# Mutating a minibinder against a DUF1311 domain-containing protein

The target is a DUF1311 domain-containing protein.

Target sequence: MRAYILTIALALSTSSSFAVSTCDSMPTKNQRMDCWSNLIGDYQREAEEYAFAVQESKKVPANVKHAVEEKHQAISNDANARCRKDELGYPENTCYIQQIQMFKDFTYKQTSKFGVPDKRLN

Starting binder: NKIRYYEVRHGGRVYILDFNQLKPLIMLMPLERQLEIVEDALKDHPDDPDLLEHREKLKKVIARQ

Co-folded model of the target and the binder:
Amino acid sequence: MRAYILTIALALSTSSSFAVSTCDSMPTKNQRMDCWSNLIGDYQREAEEYAFAVQESKKVPANVKHAVEEKHQAISNDANARCRKDELGYPENTCYIQQIQMFKDFTYKQTSKFGVPDKRLN
Amino acid sequence: NKIRYYEVRHGGRVYILDFNQLKPLIMLMPLERQLEIVEDALKDHPDDPDLLEHREKLKKVIARQ
Repeated sequence: MRAYILTIALALSTSSSFAVSTCDSMPTKNQRMDCWSNLIGDYQREAEEYAFAVQESKKVPANVKHAVEEKHQAISNDANARCRKDELGYPENTCYIQQIQMFKDFTYKQTSKFGVPDKRLN
Repeated sequence: NKIRYYEVRHGGRVYILDFNQLKPLIMLMPLERQLEIVEDALKDHPDDPDLLEHREKLKKVIARQ
């Protein structure tokens, strides 16, 4: 009885990392696919929002804005070069998420000193 | 090294994408929707080897369902 209550409370307190763990534990293939679709969609949207915040900033220098945009556009090529691929040539989900996280880390390192909010975790 | 760009309409937006950018856009959609998007891109790029190959891979995977 006590274990059920603790499990529910822990699930409510977790972030995107818990959502990744939850995807693999879904009971059906369709639920796992939908979970991964929503999660990767969230990561893609987060990357777009971070890139947009950099481009809207009046404090980030133009050369830094260009570097961030180049890195943002490179995510797909980096995944293609670095990730294992399935039969359709699609990158493994966790590896693709890692490439998005590397973009967010790069963007933080380049732009936090100019006052851009840290959007690595949303 | 030659980059071809596809105009892809999805979710009320228009995307201008190369093949490596097309893949992550569509990879989590239903397979039949992925095929529809690739076939639409082939209308503008009928001899594109990446699109042609991907279409055939999608048809194989769909047929095995």

Every structure and binding outcome here comes from computation, not from experimental measurement.

## Binder helix 1 and its surroundings

The starting binder is the baseline for the first variant, P to Q at position 30. The modelled interface deteriorates sharply. This binder loop proline has no steady contact with the target, yet without it the binder cannot be placed confidently. Contacts do not explain this, though proline's rigidity may help shape the loop.

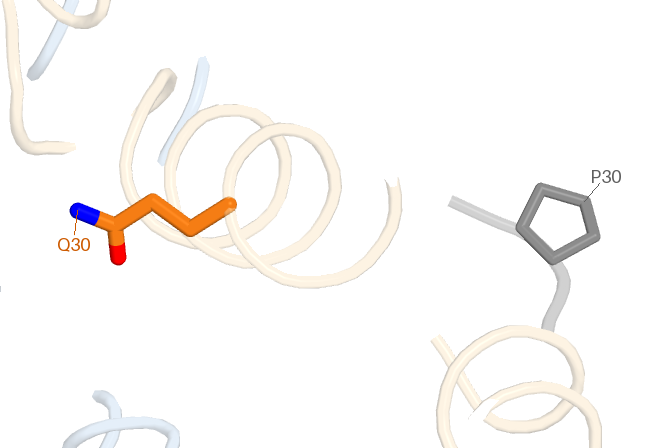
P to Q at position 30, overlaid on the baseline pose, with the old side chain gray and the new one orange; target residues, blue in other close-ups, are too distant to appear. These views use one predicted model apiece and draw its polar contacts as dashes; the text follows the consensus of the predictions, so the two can differ.

Combining M to L at position 27 with K to L at position 57 is predicted to weaken binding greatly. Binder M27 rests against target Y90, P91 and Y96, while K57 only grazes target E87 and L88. No reliable pose emerges. The well-packed methionine is the likelier loss, but the pair leaves that open.

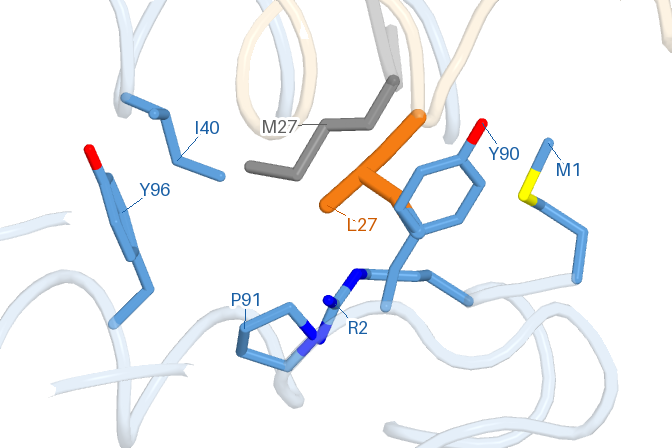
M to L at position 27, with target I40, Y90, P91 and Y96.

With P to Q at position 24 and H to Y at position 54, the modelled interface deteriorates severely. Binder P24 touches target Y96, and H54 lies against target L88 and Y90, hydrogen-bonding to the latter. Both replacements are larger and may fit poorly, but the variant's placement is too uncertain to tell.

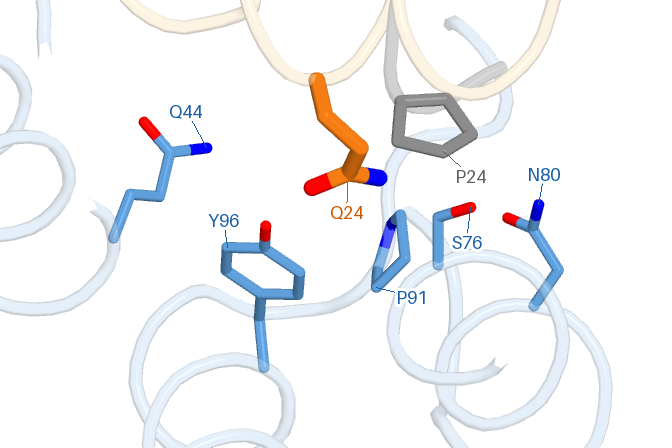
P to Q at position 24, with target S76, P91 and Y96.

R to Y at position 13, together with K to L at position 23, is predicted to weaken binding. Binder R13 only brushes target E48, and Y13 finds no steady partner. Binder K23 hydrogen-bonds to target N80 and the G89 backbone. Leucine keeps the packing against target Y90 but can make neither bond, a plausible cause. Binder N20 also loses its contacts.

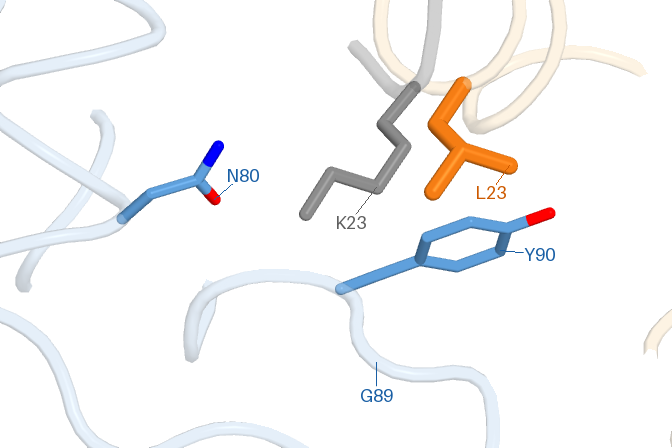
K to L at position 23, with target N80, G89 and Y90.

The next variant pairs N to L at position 20 with Q to F at position 34, and the modelled interface deteriorates greatly. Binder N20 hydrogen-bonds to target N77, and binder Q34 to target Y90. Neither hydrophobic side chain can supply such a bond, which may be why no dependable pose remains.

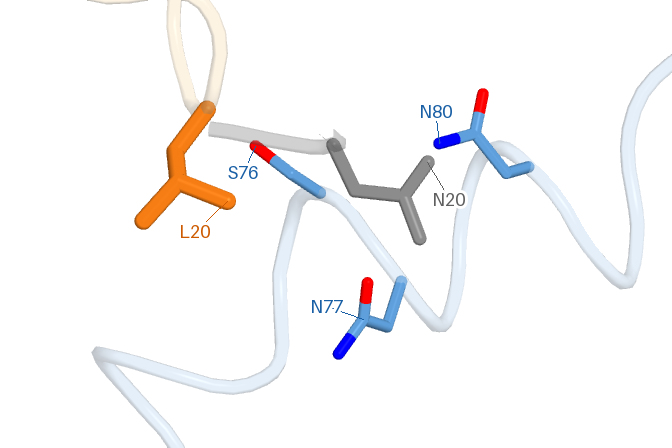
N to L at position 20, with target S76, N77 and N80.

R to V at position 13 plus K to Q at position 23 leaves predicted binding about the same. Binder V13 has no steady contact. Q23 gives up the bond to target G89, but keeps the one to N80 and packs against Y90 and P91. A long, neutral hydrogen-bond donor apparently can stand in for lysine. The baseline stays.

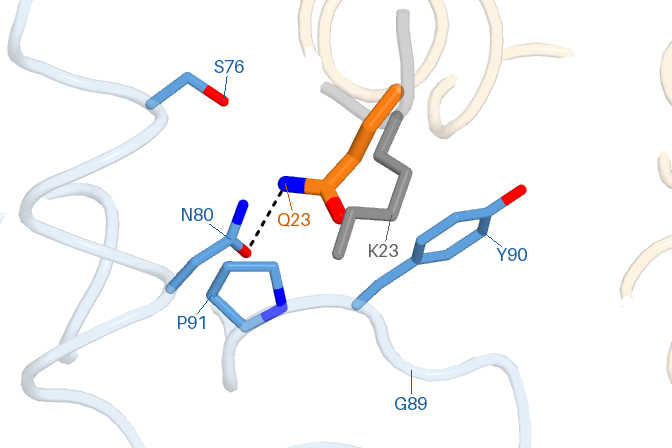
K to Q at position 23, with target N80, G89, Y90 and P91.

On its own, K to S at position 23 is predicted to weaken binding. The resulting pose is uncertain. Serine is polar, but probably too short to lie along target Y90 and reach N80 or G89 as lysine does.

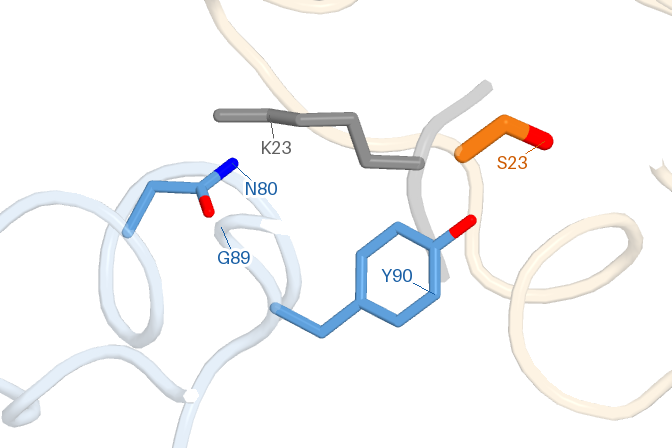
K to S at position 23, with target N80, G89 and Y90.

## The target surface from L88 to Y96

After M to I at position 27, the modelled interface deteriorates sharply. The binder no longer settles into a reliable pose. Isoleucine is hydrophobic too, so shape seems to matter: a side chain branched near the backbone may not follow target Y90, P91 and Y96 as flexible methionine does.

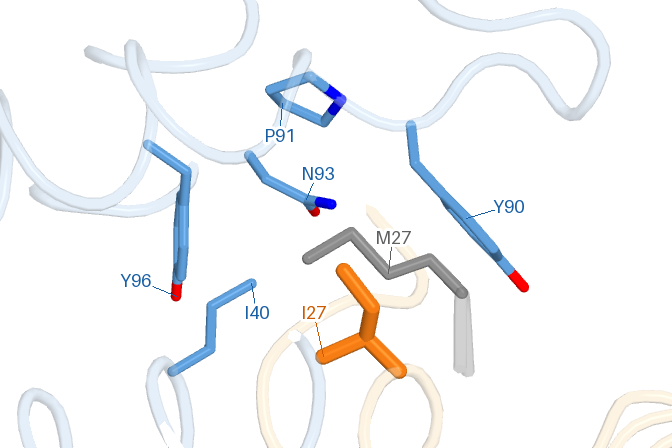
M to I at position 27, with target Y90, P91 and Y96.

M to I at position 27, now joined by L to E at position 31, is predicted to weaken binding greatly. Binder L31 only skims target L88, and glutamate there does not restore a confident placement. The isoleucine alone suffices for a large loss, so little can be learned about E31.

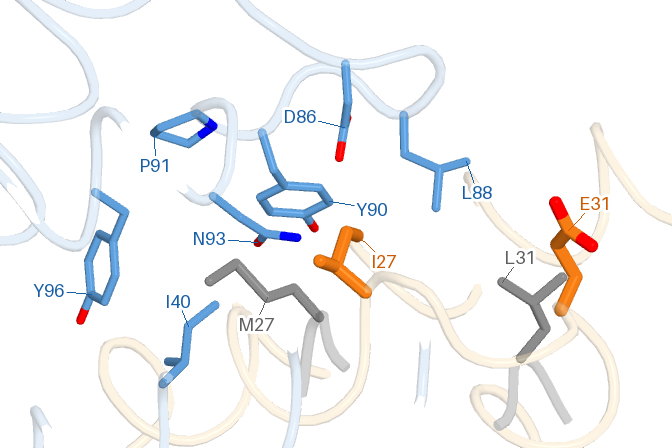
M to I at position 27 and L to E at position 31, with target L88, Y90, P91 and Y96.

H to A at position 54 makes the modelled interface deteriorate severely. Alanine removes the ring that packs against target L88 and Y90 and hydrogen-bonds to Y90, and the pose becomes unreliable. The packing, the bond or both may be needed.

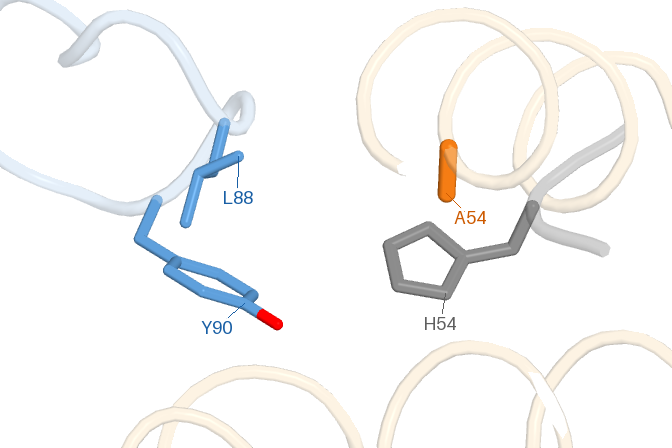
H to A at position 54, with target L88 and Y90.

With P to I at position 24, the modelled interface improves. Where proline touches only target Y96, isoleucine also reaches S76 and P91. Fuller hydrophobic packing appears to outweigh the loss of the hydrogen bond between binder K23 and target N80. This variant becomes the baseline, carrying I24 forward.

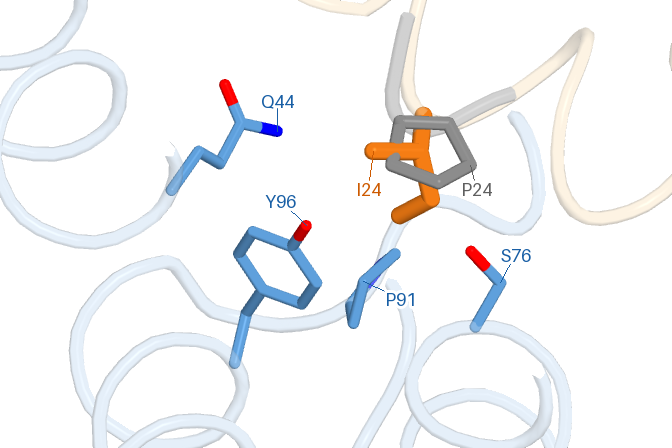
P to I at position 24, with target S76, P91 and Y96.

## The polar side of binder helix 1

On this baseline, K to L at position 23 is predicted to weaken binding greatly. Leucine still lies against target Y90, but the hydrogen bond to the target's G89 backbone disappears. Since this mutation comes alone, it strengthens the inference that position 23 needs a polar tip as well as length.

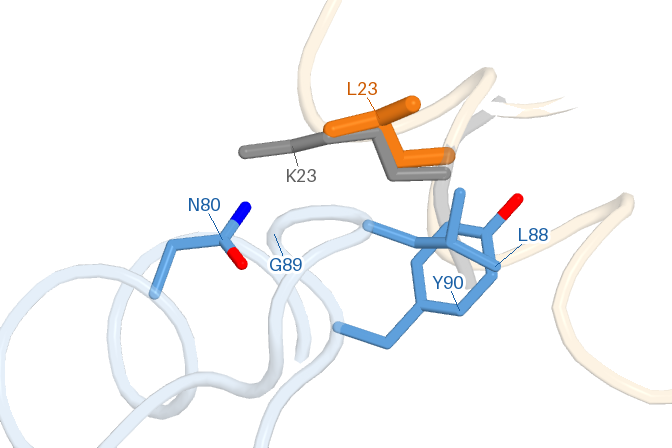
K to L at position 23, with target N80, L88, G89 and Y90.

Following N to D at position 20, the modelled interface deteriorates sharply. Aspartate stays against target N80, but hydrogen-bonds to it instead of N77. The two side chains are nearly the same size, so the cost probably comes from the changed partner or the added negative charge.

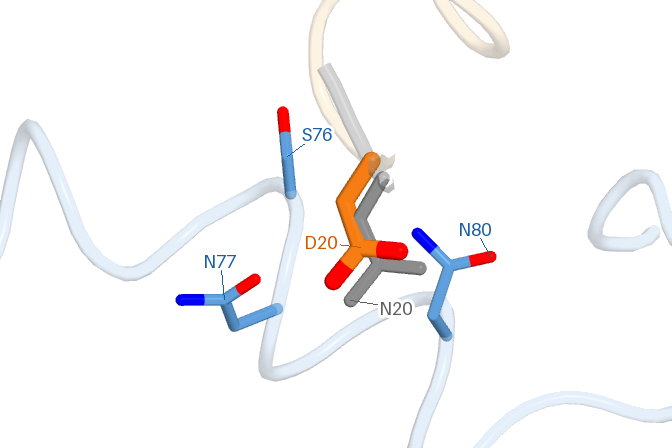
N to D at position 20, with target S76, N77 and N80.

## The binder loop between helices 1 and 2

L to N at position 28, combined with L to P at position 31, is predicted to strengthen binding greatly. Binder L28 packs against target W36, S37 and I40. Asparagine keeps W36 and S37, lets go of I40 and adds a hydrogen bond to target N93. Binder P31 has no steady contact, though proline may stabilize the start of helix 2. Either mutation could drive the gain, and both join I24 in the new baseline.

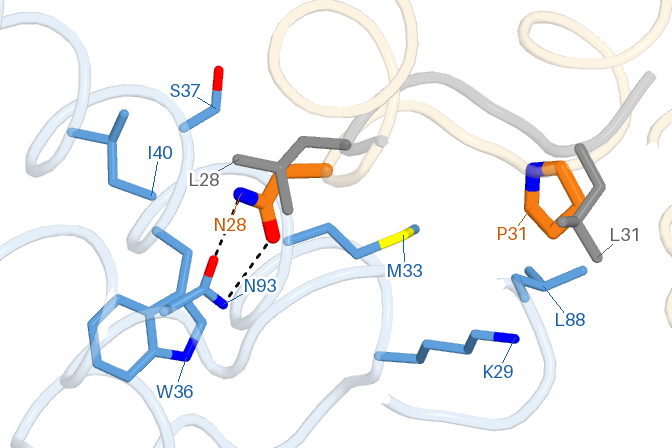
L to N at position 28 and L to P at position 31, with target W36, S37, I40, L88 and N93.

## Binder helices 1 and 3 around target Y90

With Q to E at position 21 and K to R at position 23, the modelled interface holds roughly level. Binder Q21 grazes target Q73 and S76, whereas E21 makes a backbone hydrogen bond with target Q44. Arginine preserves lysine's contacts with target G89 and Y90. Elsewhere, binder H10 gains a bond to target N38, perhaps offset by lost packing at binder N20, M27 and H54. Neither mutation is kept.

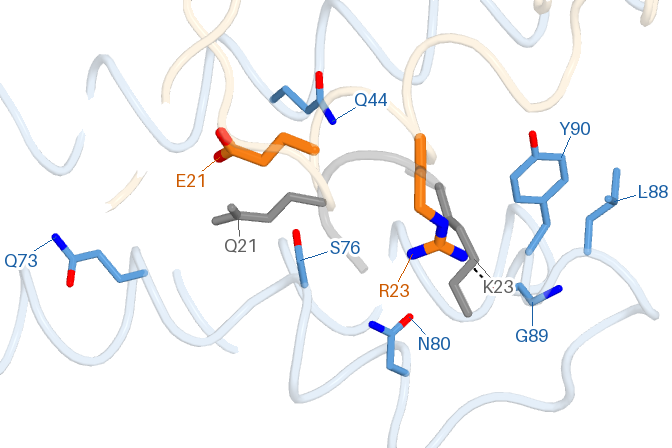
Q to E at position 21 and K to R at position 23, with target Q44, Q73, S76, G89 and Y90.

Pairing Q to P at position 21 with M to G at position 27 is predicted to weaken binding greatly. Binder P21 makes a backbone hydrogen bond with target Q44, but glycine reduces methionine's packing to a faint touch on target Y90. The pose shifts, and binder N20 and K23 lose their hydrogen bonds. Lost packing may be responsible, although both proline and glycine can also unsettle a helix.

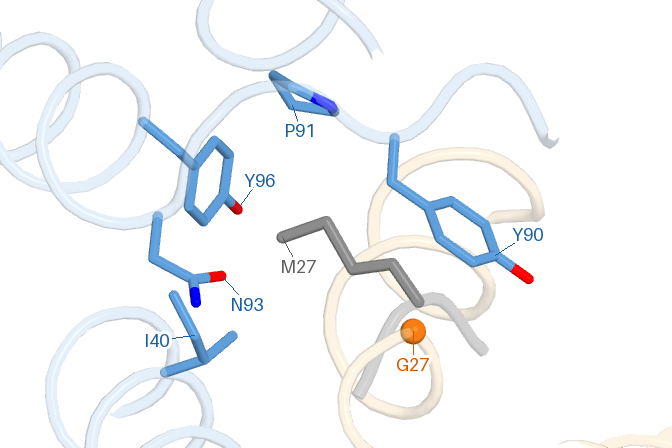
M to G at position 27, with target Y90, P91 and Y96.

When H to F at position 54 accompanies V to G at position 61, the modelled interface deteriorates severely. No trustworthy pose is found. Phenylalanine offers a ring but cannot make histidine's hydrogen bond to target Y90, and glycine removes the valine side chain that meets target L88. Their effects cannot be separated.

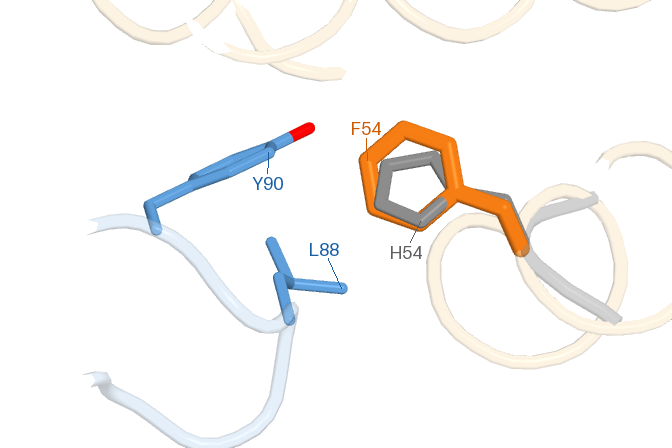
H to F at position 54, overlaid on the baseline pose, with target L88 and Y90.

M to R at position 27 is predicted to weaken binding greatly. The binder's placement becomes uncertain. Arginine is long and flexible like methionine, but its bulky charged tip probably suits the largely nonpolar patch of target Y90, P91 and Y96 poorly.

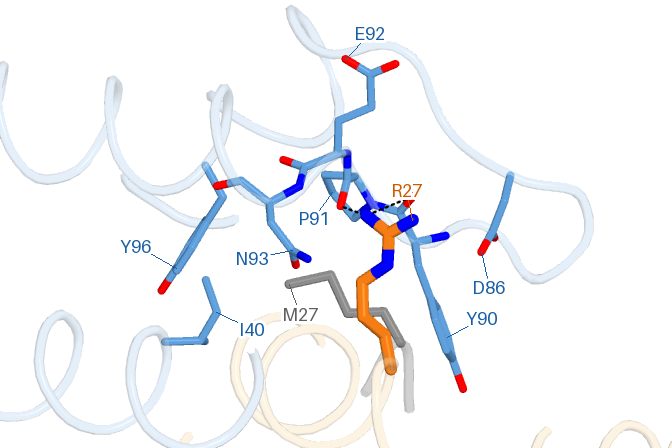
M to R at position 27, with target Y90, P91, E92 and Y96.

## The interface as a whole

The best design carries P to I at position 24, L to N at position 28 and L to P at position 31. Its modelled interface is confidently placed and improves greatly on the start.

Final binder: NKIRYYEVRHGGRVYILDFNQLKILIMNMPPERQLEIVEDALKDHPDDPDLLEHREKLKKVIARQ

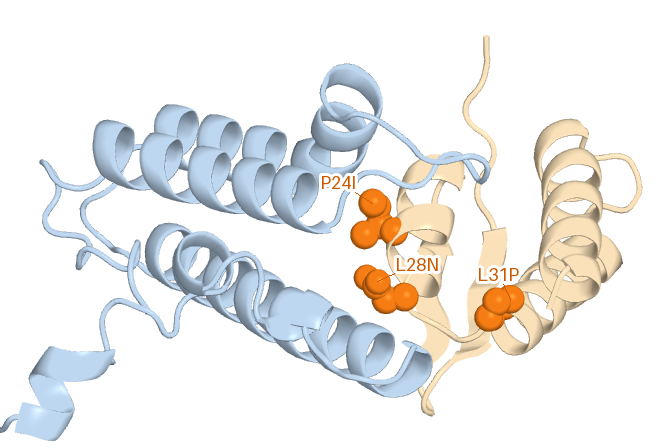
The final complex, with the target pale blue, the binder pale orange and the mutated side chains as orange spheres.

The predictions favor a binder that surrounds the target's E87 to P91 loop and covers nearby Y96. Hydrophobic I24 and M27 on the binder meet target P91 and Y96, and every variant that replaces M27 fares far worse. Binder H54 and Q34 both pack against and hydrogen-bond to target Y90, although Q34 is never changed alone. Binder L58 and V61 rest on target L88, and binder R64 forms a salt bridge with target E87, but their individual worth is untested.

Around this core, the predictions favor polar binder residues: asparagine at position 20 facing target N77, a long hydrogen-bond donor such as K, Q or R at position 23, and N28 reaching target N93, accompanied by P31. They disfavor branching or positive charge at position 27, leucine or serine at 23, aspartate at 20, and the loss of H54 or the loop's P30.